# Designing a minibinder for a DUF5615 domain

A phenylalanine on a strand, with arginines and helical histidines nearby, marks this site on the target, a DUF5615 domain-containing protein from Nitrospira sp. Its designed partner is a 66-residue minibinder.

Target sequence: MRARGIDAHNVYDLRQQGWSDAALLQSSAANGRVFVTHNIRDFMALHHTYLAQGRFHAGIVVTPMRPIGTLLTRLMTLHETTTVEEMSNTLRFL

Starting binder: MKKKKKKKFKKAAKILKREFGIDVEGVYEDEEDIEEIVEILEELASSGNPVLGIVAMLLKEVLKEQ

All structures and outcomes here are computed predictions, plausible but untested by experiment. Each step makes substitutions in the parent, the best binder so far, and only a predicted improvement replaces that parent. Residues belong to the binder unless identified as the target's.

## Helix 2 and the loop beside the target's strand

Does E36N make this a better or a worse binder? Neither; predicted binding stays comparable. Glu36, in helix 2, only grazes target Ile40 and Pro64, and the shorter, neutral asparagine makes no lasting contact. The glutamate apparently contributes little to the starting interface.

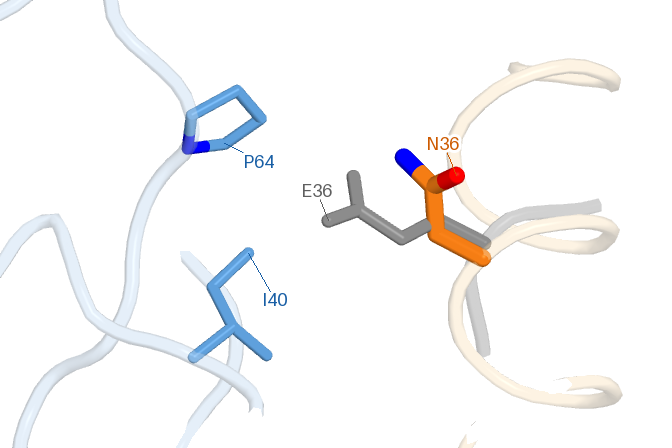
E36N beside target Ile40 and Pro64, with the old side chain gray, the new one orange and target residues blue. Here and below, any dashes link polar atoms that lie close in one sampled model; the discussion ignores those that don't recur across predictions.

Do G21F and D23V together tend to improve or spoil binding? They are predicted to spoil it badly. In the parent's loop, Gly21 hydrogen-bonds through its backbone to target His47 and to the backbone of target Leu91. Asp23 pairs with the backbone of target Leu91 and Phe93, and forms a salt bridge with target Arg92. The variant has no reliable placement on the target. A bulky ring or a branched valine might disturb the pairing, but their effects cannot be separated.

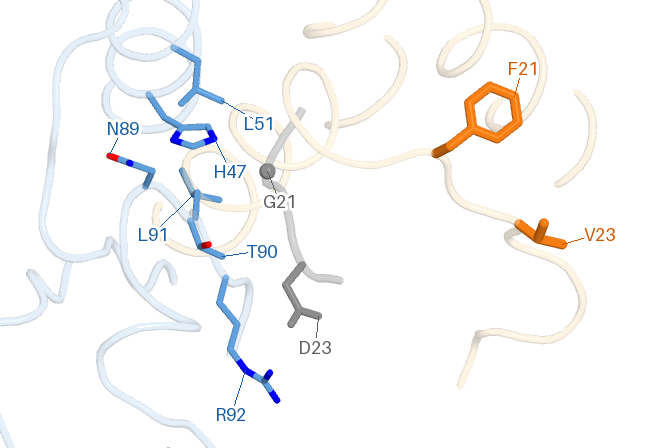
G21F and D23V laid onto the parent's pose, with target His47, Leu51 and Asn89 through Arg92.

How would you characterise the outcome of E43D? Predicted binding is essentially unchanged. Glu43 in helix 2 forms a salt bridge with target Arg41, and aspartate keeps it despite being a carbon shorter. The flexible arginine seems able to meet either acid.

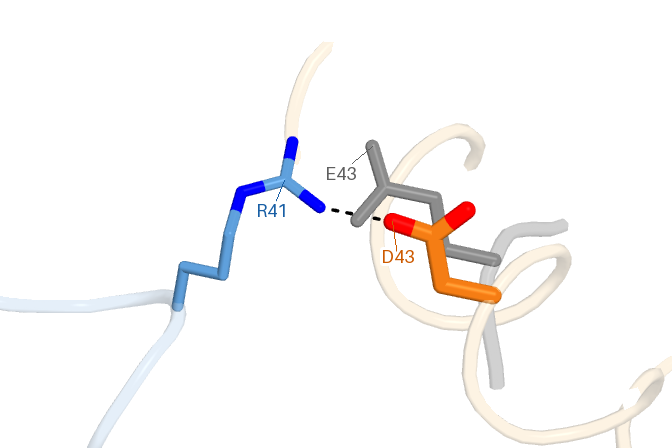
E43D beside target Arg41.

True or false: F20L with V27F changes binding very little? True, in the prediction. Leu20 in helix 1 keeps the backbone hydrogen bond to target His47 but loses the phenylalanine's contact with target His48. In the loop, Val27 rests against target Phe93, while the larger Phe27 also reaches target Pro64 and Leu94. The loss and gain may cancel, or both may be unimportant.

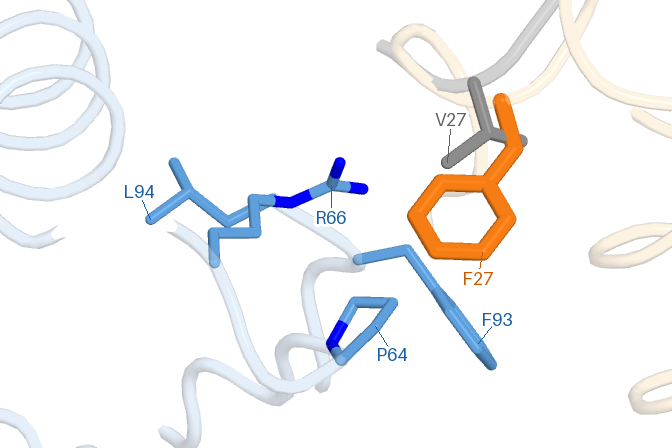
V27F with target Pro64, Arg66, Phe93 and Leu94.

Is the binder better or worse with F20H and I37L? Neither; it is expected to bind much as before. Histidine, another flat ring, preserves both the backbone bond to target His47 and the packing against target His48. In helix 2, Leu37 meets target Phe93 just as isoleucine does. Elsewhere, Asp33 gains a salt bridge with target Arg74 and Leu44 reaches target Met44, without an overall benefit.

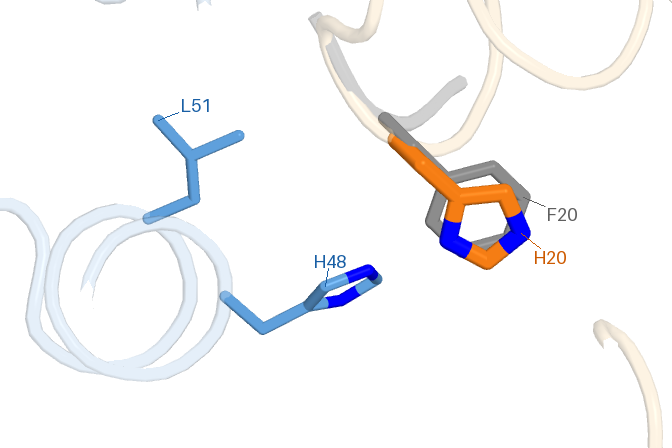
F20H beside target His48 and Leu51.

Does D23L with E43D tend to help or harm binding? It seems to do neither in the model. Leu23 gives up the salt bridge with target Arg92 but lies against that residue and target Thr90, still pairing with the backbone of target Leu91 and Phe93. Asp43 again holds target Arg41. The charge at position 23 therefore looks replaceable, provided the backbone pairing survives.

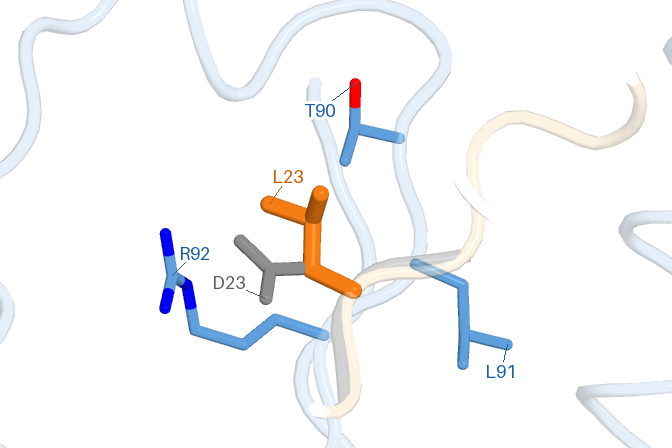
D23L with target Thr90, Leu91 and Arg92.

What is the binding outcome of F20L with D23E? Predicted binding is impaired. The parent's Phe20 engages target His47 and His48, and its Asp23 lies along target Leu91 to Phe93, but the variant cannot be positioned with confidence. Since F20L is tolerated alongside V27F, suspicion falls on the longer glutamate or on the combination. Conserving charge is evidently no guarantee.

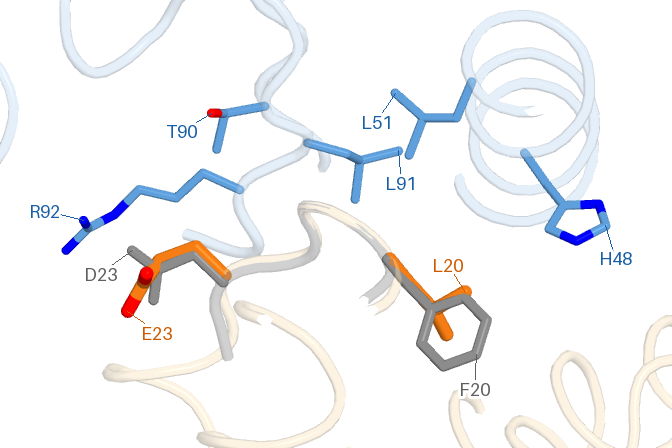
D23E and F20L with target His48, Leu51, Thr90, Leu91 and Arg92.

True or false: compared with the parent, G21N makes little difference? False; predicted binding improves. Asn21 retains the backbone pairing with target Leu91 and trades glycine's bond to target His47 for one to the backbone of target Asn89. Phe20 also gains contact with target Leu51, and Ile22 with target Leu91. The amide side chain plausibly helps seat the loop along the strand. G21N is carried forward.

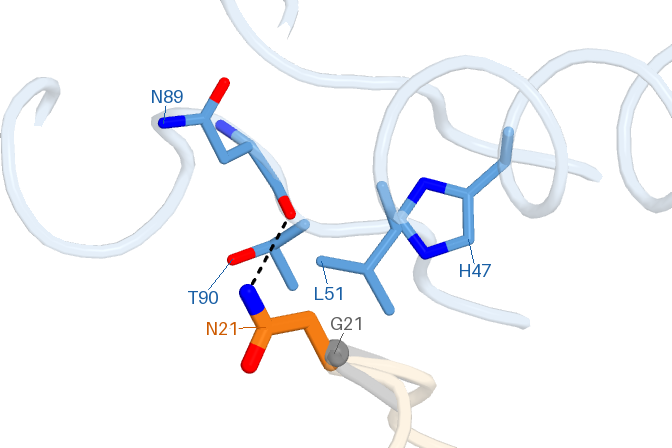
G21N with target His47, Leu51, Asn89 and Thr90.

## Around target Phe93, Arg41 and the histidines

Does V27D give a better or a worse binder? A worse one, by prediction. Val27 sits against target Phe93, whereas the aspartate variant finds no dependable binding arrangement. A carboxylate is costly to remove from water and is probably a poor partner for this aromatic surface.

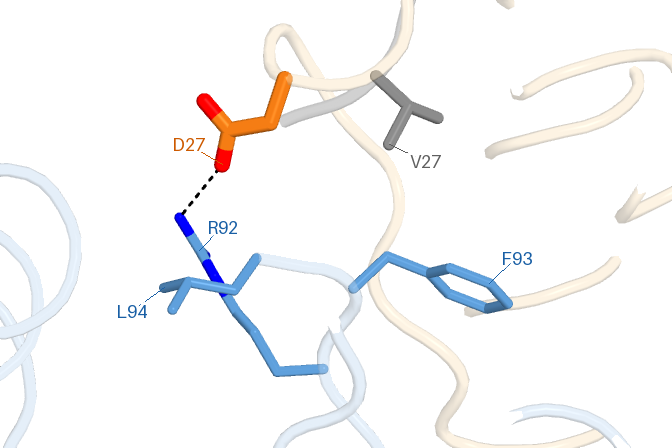
V27D with target Arg92, Phe93 and Leu94.

Would E43R tend to improve or spoil binding? It is expected to spoil it. Arg43 still lies against target Arg41, but the salt bridge gives way to positive charges close together. Given that glutamate and aspartate perform alike here, lost attraction and added repulsion are the likely causes.

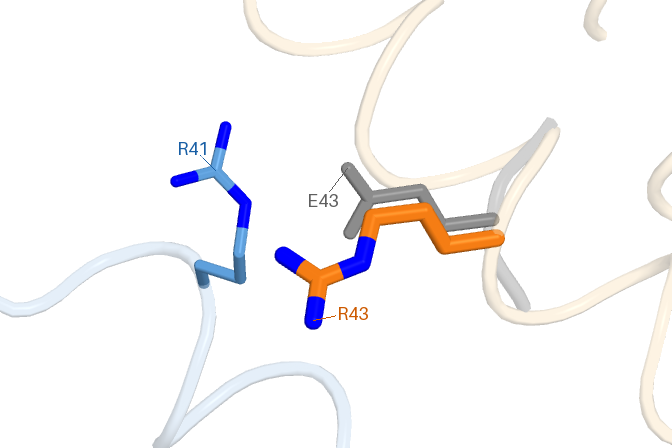
E43R beside target Arg41.

How does binding fare with V27E? It weakens in the prediction. Where the parent's valine covers part of target Phe93, the glutamate variant offers no trustworthy structure to inspect. Both acids fare poorly here, while phenylalanine is tolerated alongside F20L, suggesting that position 27 needs hydrophobic character more than a particular size.

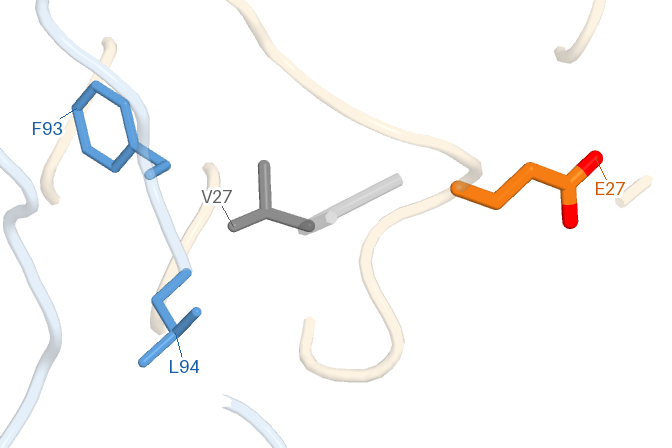
V27E laid onto the parent's pose, with target Phe93 and Leu94.

True or false: L52I leaves binding much as it is? True, as modelled. Leu52 in helix 3 only brushes target His48, and isoleucine does the same. Moving a methyl branch at such a marginal contact seems to matter little.

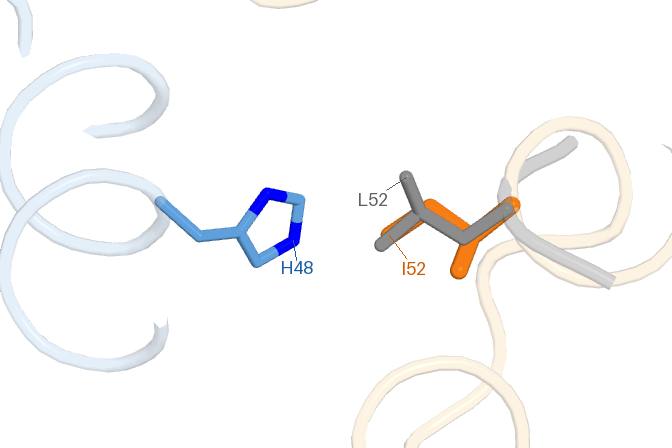
L52I beside target His48.

Do N21H and I37L make the binder better or worse? Neither; predicted binding is comparable. His21 keeps the backbone pairing with target Leu91 and exchanges the bond to target Asn89 for contact with target Leu51. Leu37 stays on target Phe93 and also reaches target Met44, while Ile22 loses its packing against target Leu91. These exchanges may balance out, and the parent keeps Asn21 and Ile37.

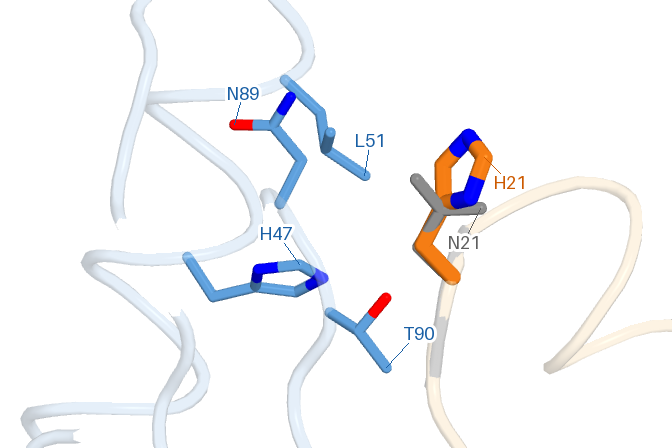
N21H with target His47, Leu51, Asn89 and Thr90.

## From the loop into helix 2

Do K10R and D30E tend to strengthen or weaken binding? They are predicted to strengthen it. Position 10 in helix 1 has no persistent target contact as either lysine or arginine. In the loop, Asp30 only skims target Arg66 in this parent, whereas Glu30 forms a salt bridge with target Arg74. The acid's longer reach is a plausible explanation, though this step does not isolate it. Both substitutions enter the parent.

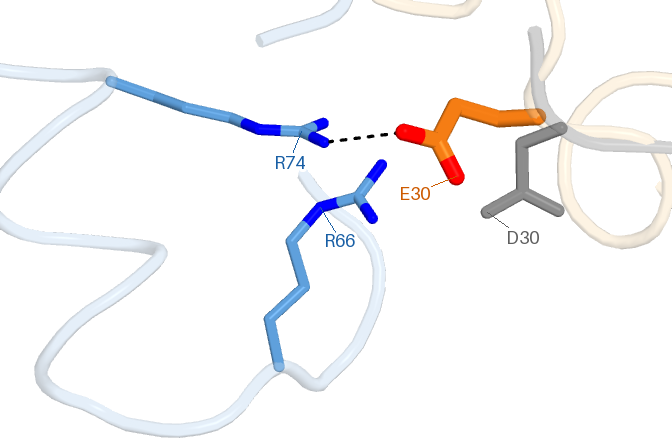
D30E with target Arg66 and Arg74.

How would you describe the effect of I37T? Predicted binding is severely impaired. Ile37 presses against target Phe93, and with threonine there the complex has no convincing arrangement. Threonine is branched like isoleucine, but is smaller and carries a hydroxyl. Because leucine is tolerated in both of its pairings, nonpolar bulk appears to be what this position needs.

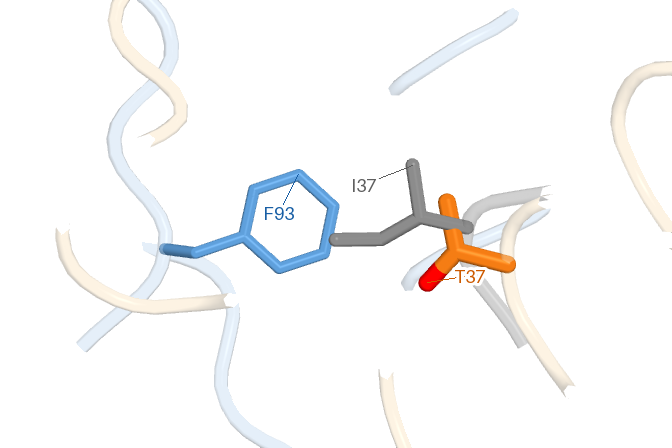
I37T laid onto the parent's pose, beside target Phe93.

True or false: E36S hardly alters binding? False; computed binding deteriorates. Glu36 makes only glancing contact with target Ile40, and serine keeps no regular contact. Asparagine loses that contact without penalty in an earlier parent, so the contacts do not explain this result.

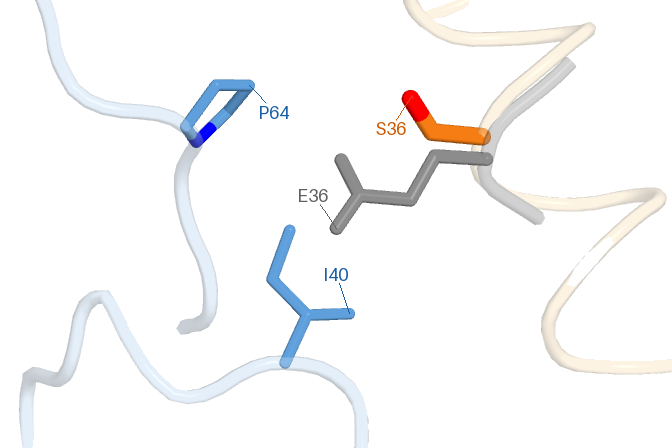
E36S with target Ile40 and Pro64.

Does D33L turn the parent into a better or a worse binder? A better one, the prediction says. Asp33 in helix 2 touches target Pro64 and forms a salt bridge with target Arg66. Leucine gives up the bridge, keeps the proline contact and reaches target Phe93, although Ile22 slips off that ring. Covering this nonpolar patch seems worth more than the charge pair. Leu33 is retained.

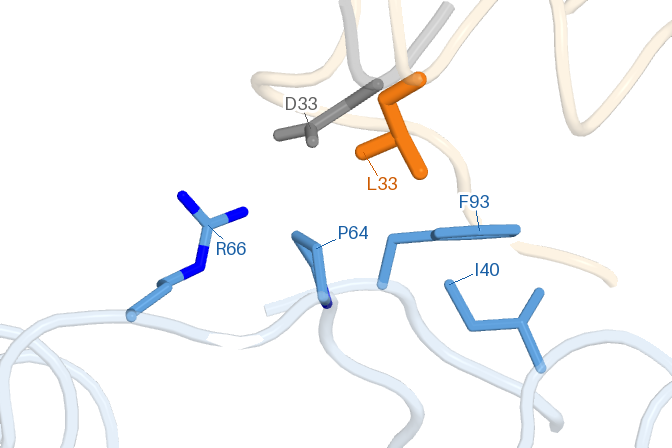
D33L with target Ile40, Pro64, Arg66 and Phe93.

## Target Phe93 and the neighbouring helical surface

Are V24A and K64A together likely to improve or spoil binding? They improve it in the model. The loop's Ala24 still meets target Phe93, as valine does, and Ile22 regains its contact with that ring. Position 64 in helix 3 has no sustained target contact before or after. A smaller residue at 24 may let the loop settle more snugly, but a contribution from K64A cannot be excluded. Both are carried forward.

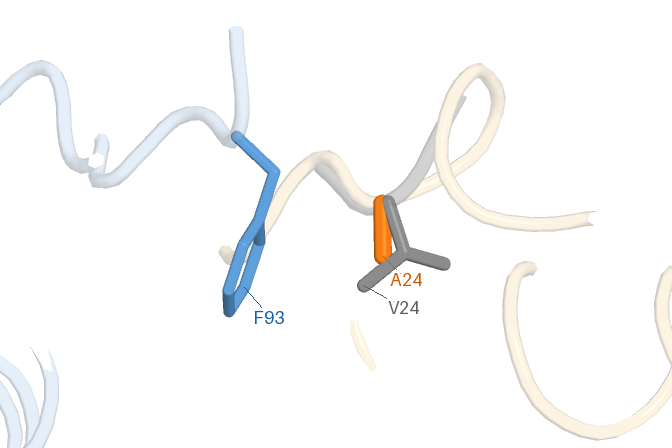
V24A beside target Phe93.

What happens to binding with F20L, E36L and L44M combined? Predicted binding improves. Leu20 keeps the backbone bond to target His47 but gives up packing against target His48 and Leu51. Leu36 settles against target Ile40, which glutamate scarcely reaches. At binder position 44, in helix 2, leucine contacts target Ala45 and His48, while methionine contacts target Met44 and His48. Leu52 now rests on target His48 as well. Better nonpolar coverage by helix 2 may outweigh the losses at position 20, but no single substitution can take the credit. All three are kept.

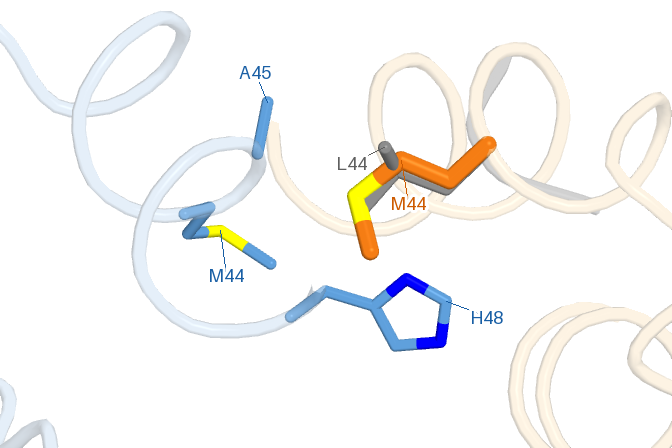
L44M with target Met44, Ala45 and His48.

## The whole interface

That step yields the best design overall, predicted to bind far better than the start and with a confidently modelled interface. It carries K10R, F20L, G21N, V24A, D30E, D33L, E36L, L44M and K64A.

Final binder: MKKKKKKKFRKAAKILKRELNIDAEGVYEEEELIELIVEILEEMASSGNPVLGIVAMLLKEVLAEQ

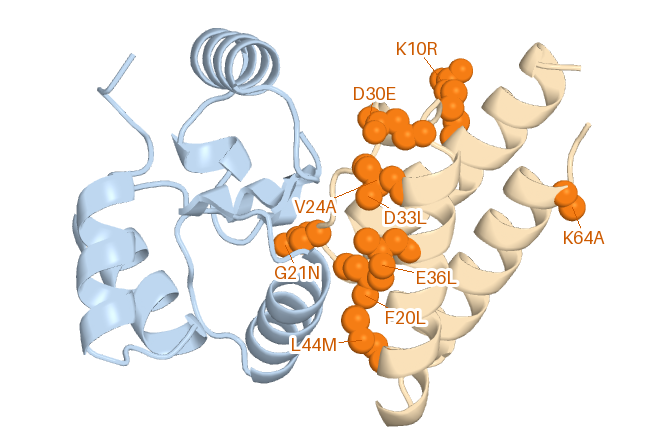
The final complex, with the target pale blue, the binder pale orange and side chains that differ from the start as orange spheres.

## What this target wants from a binder

The predictions favor a nonpolar surround for target Phe93, built from binder Ile22, Ala24, Val27, Leu33 and Ile37. Position 37 appears to need a full-sized aliphatic side chain, and position 33 prefers leucine to aspartate. Avoid threonine at 37 and acids at 27.

They also favor a loop whose backbone, at positions 21 and 23, pairs with target Leu91 and Phe93. Asparagine suits position 21, adding a bond to target Asn89, while position 23 seems to accept aspartate or leucine. G21F with D23V and F20L with D23E are disfavored as pairs.

Against the target's helical surface, the favored design places hydrophobic residues at binder positions 36, 40, 41, 44 and 52, covering target Ile40, Met44 and His48. Serine at 36 is best avoided. Acids belong where they can reach the target's arginines: binder Glu30 faces target Arg66 and Arg74, and binder Glu39 and Glu43 face target Arg41. At position 43, the predictions accept either acid and disfavor arginine.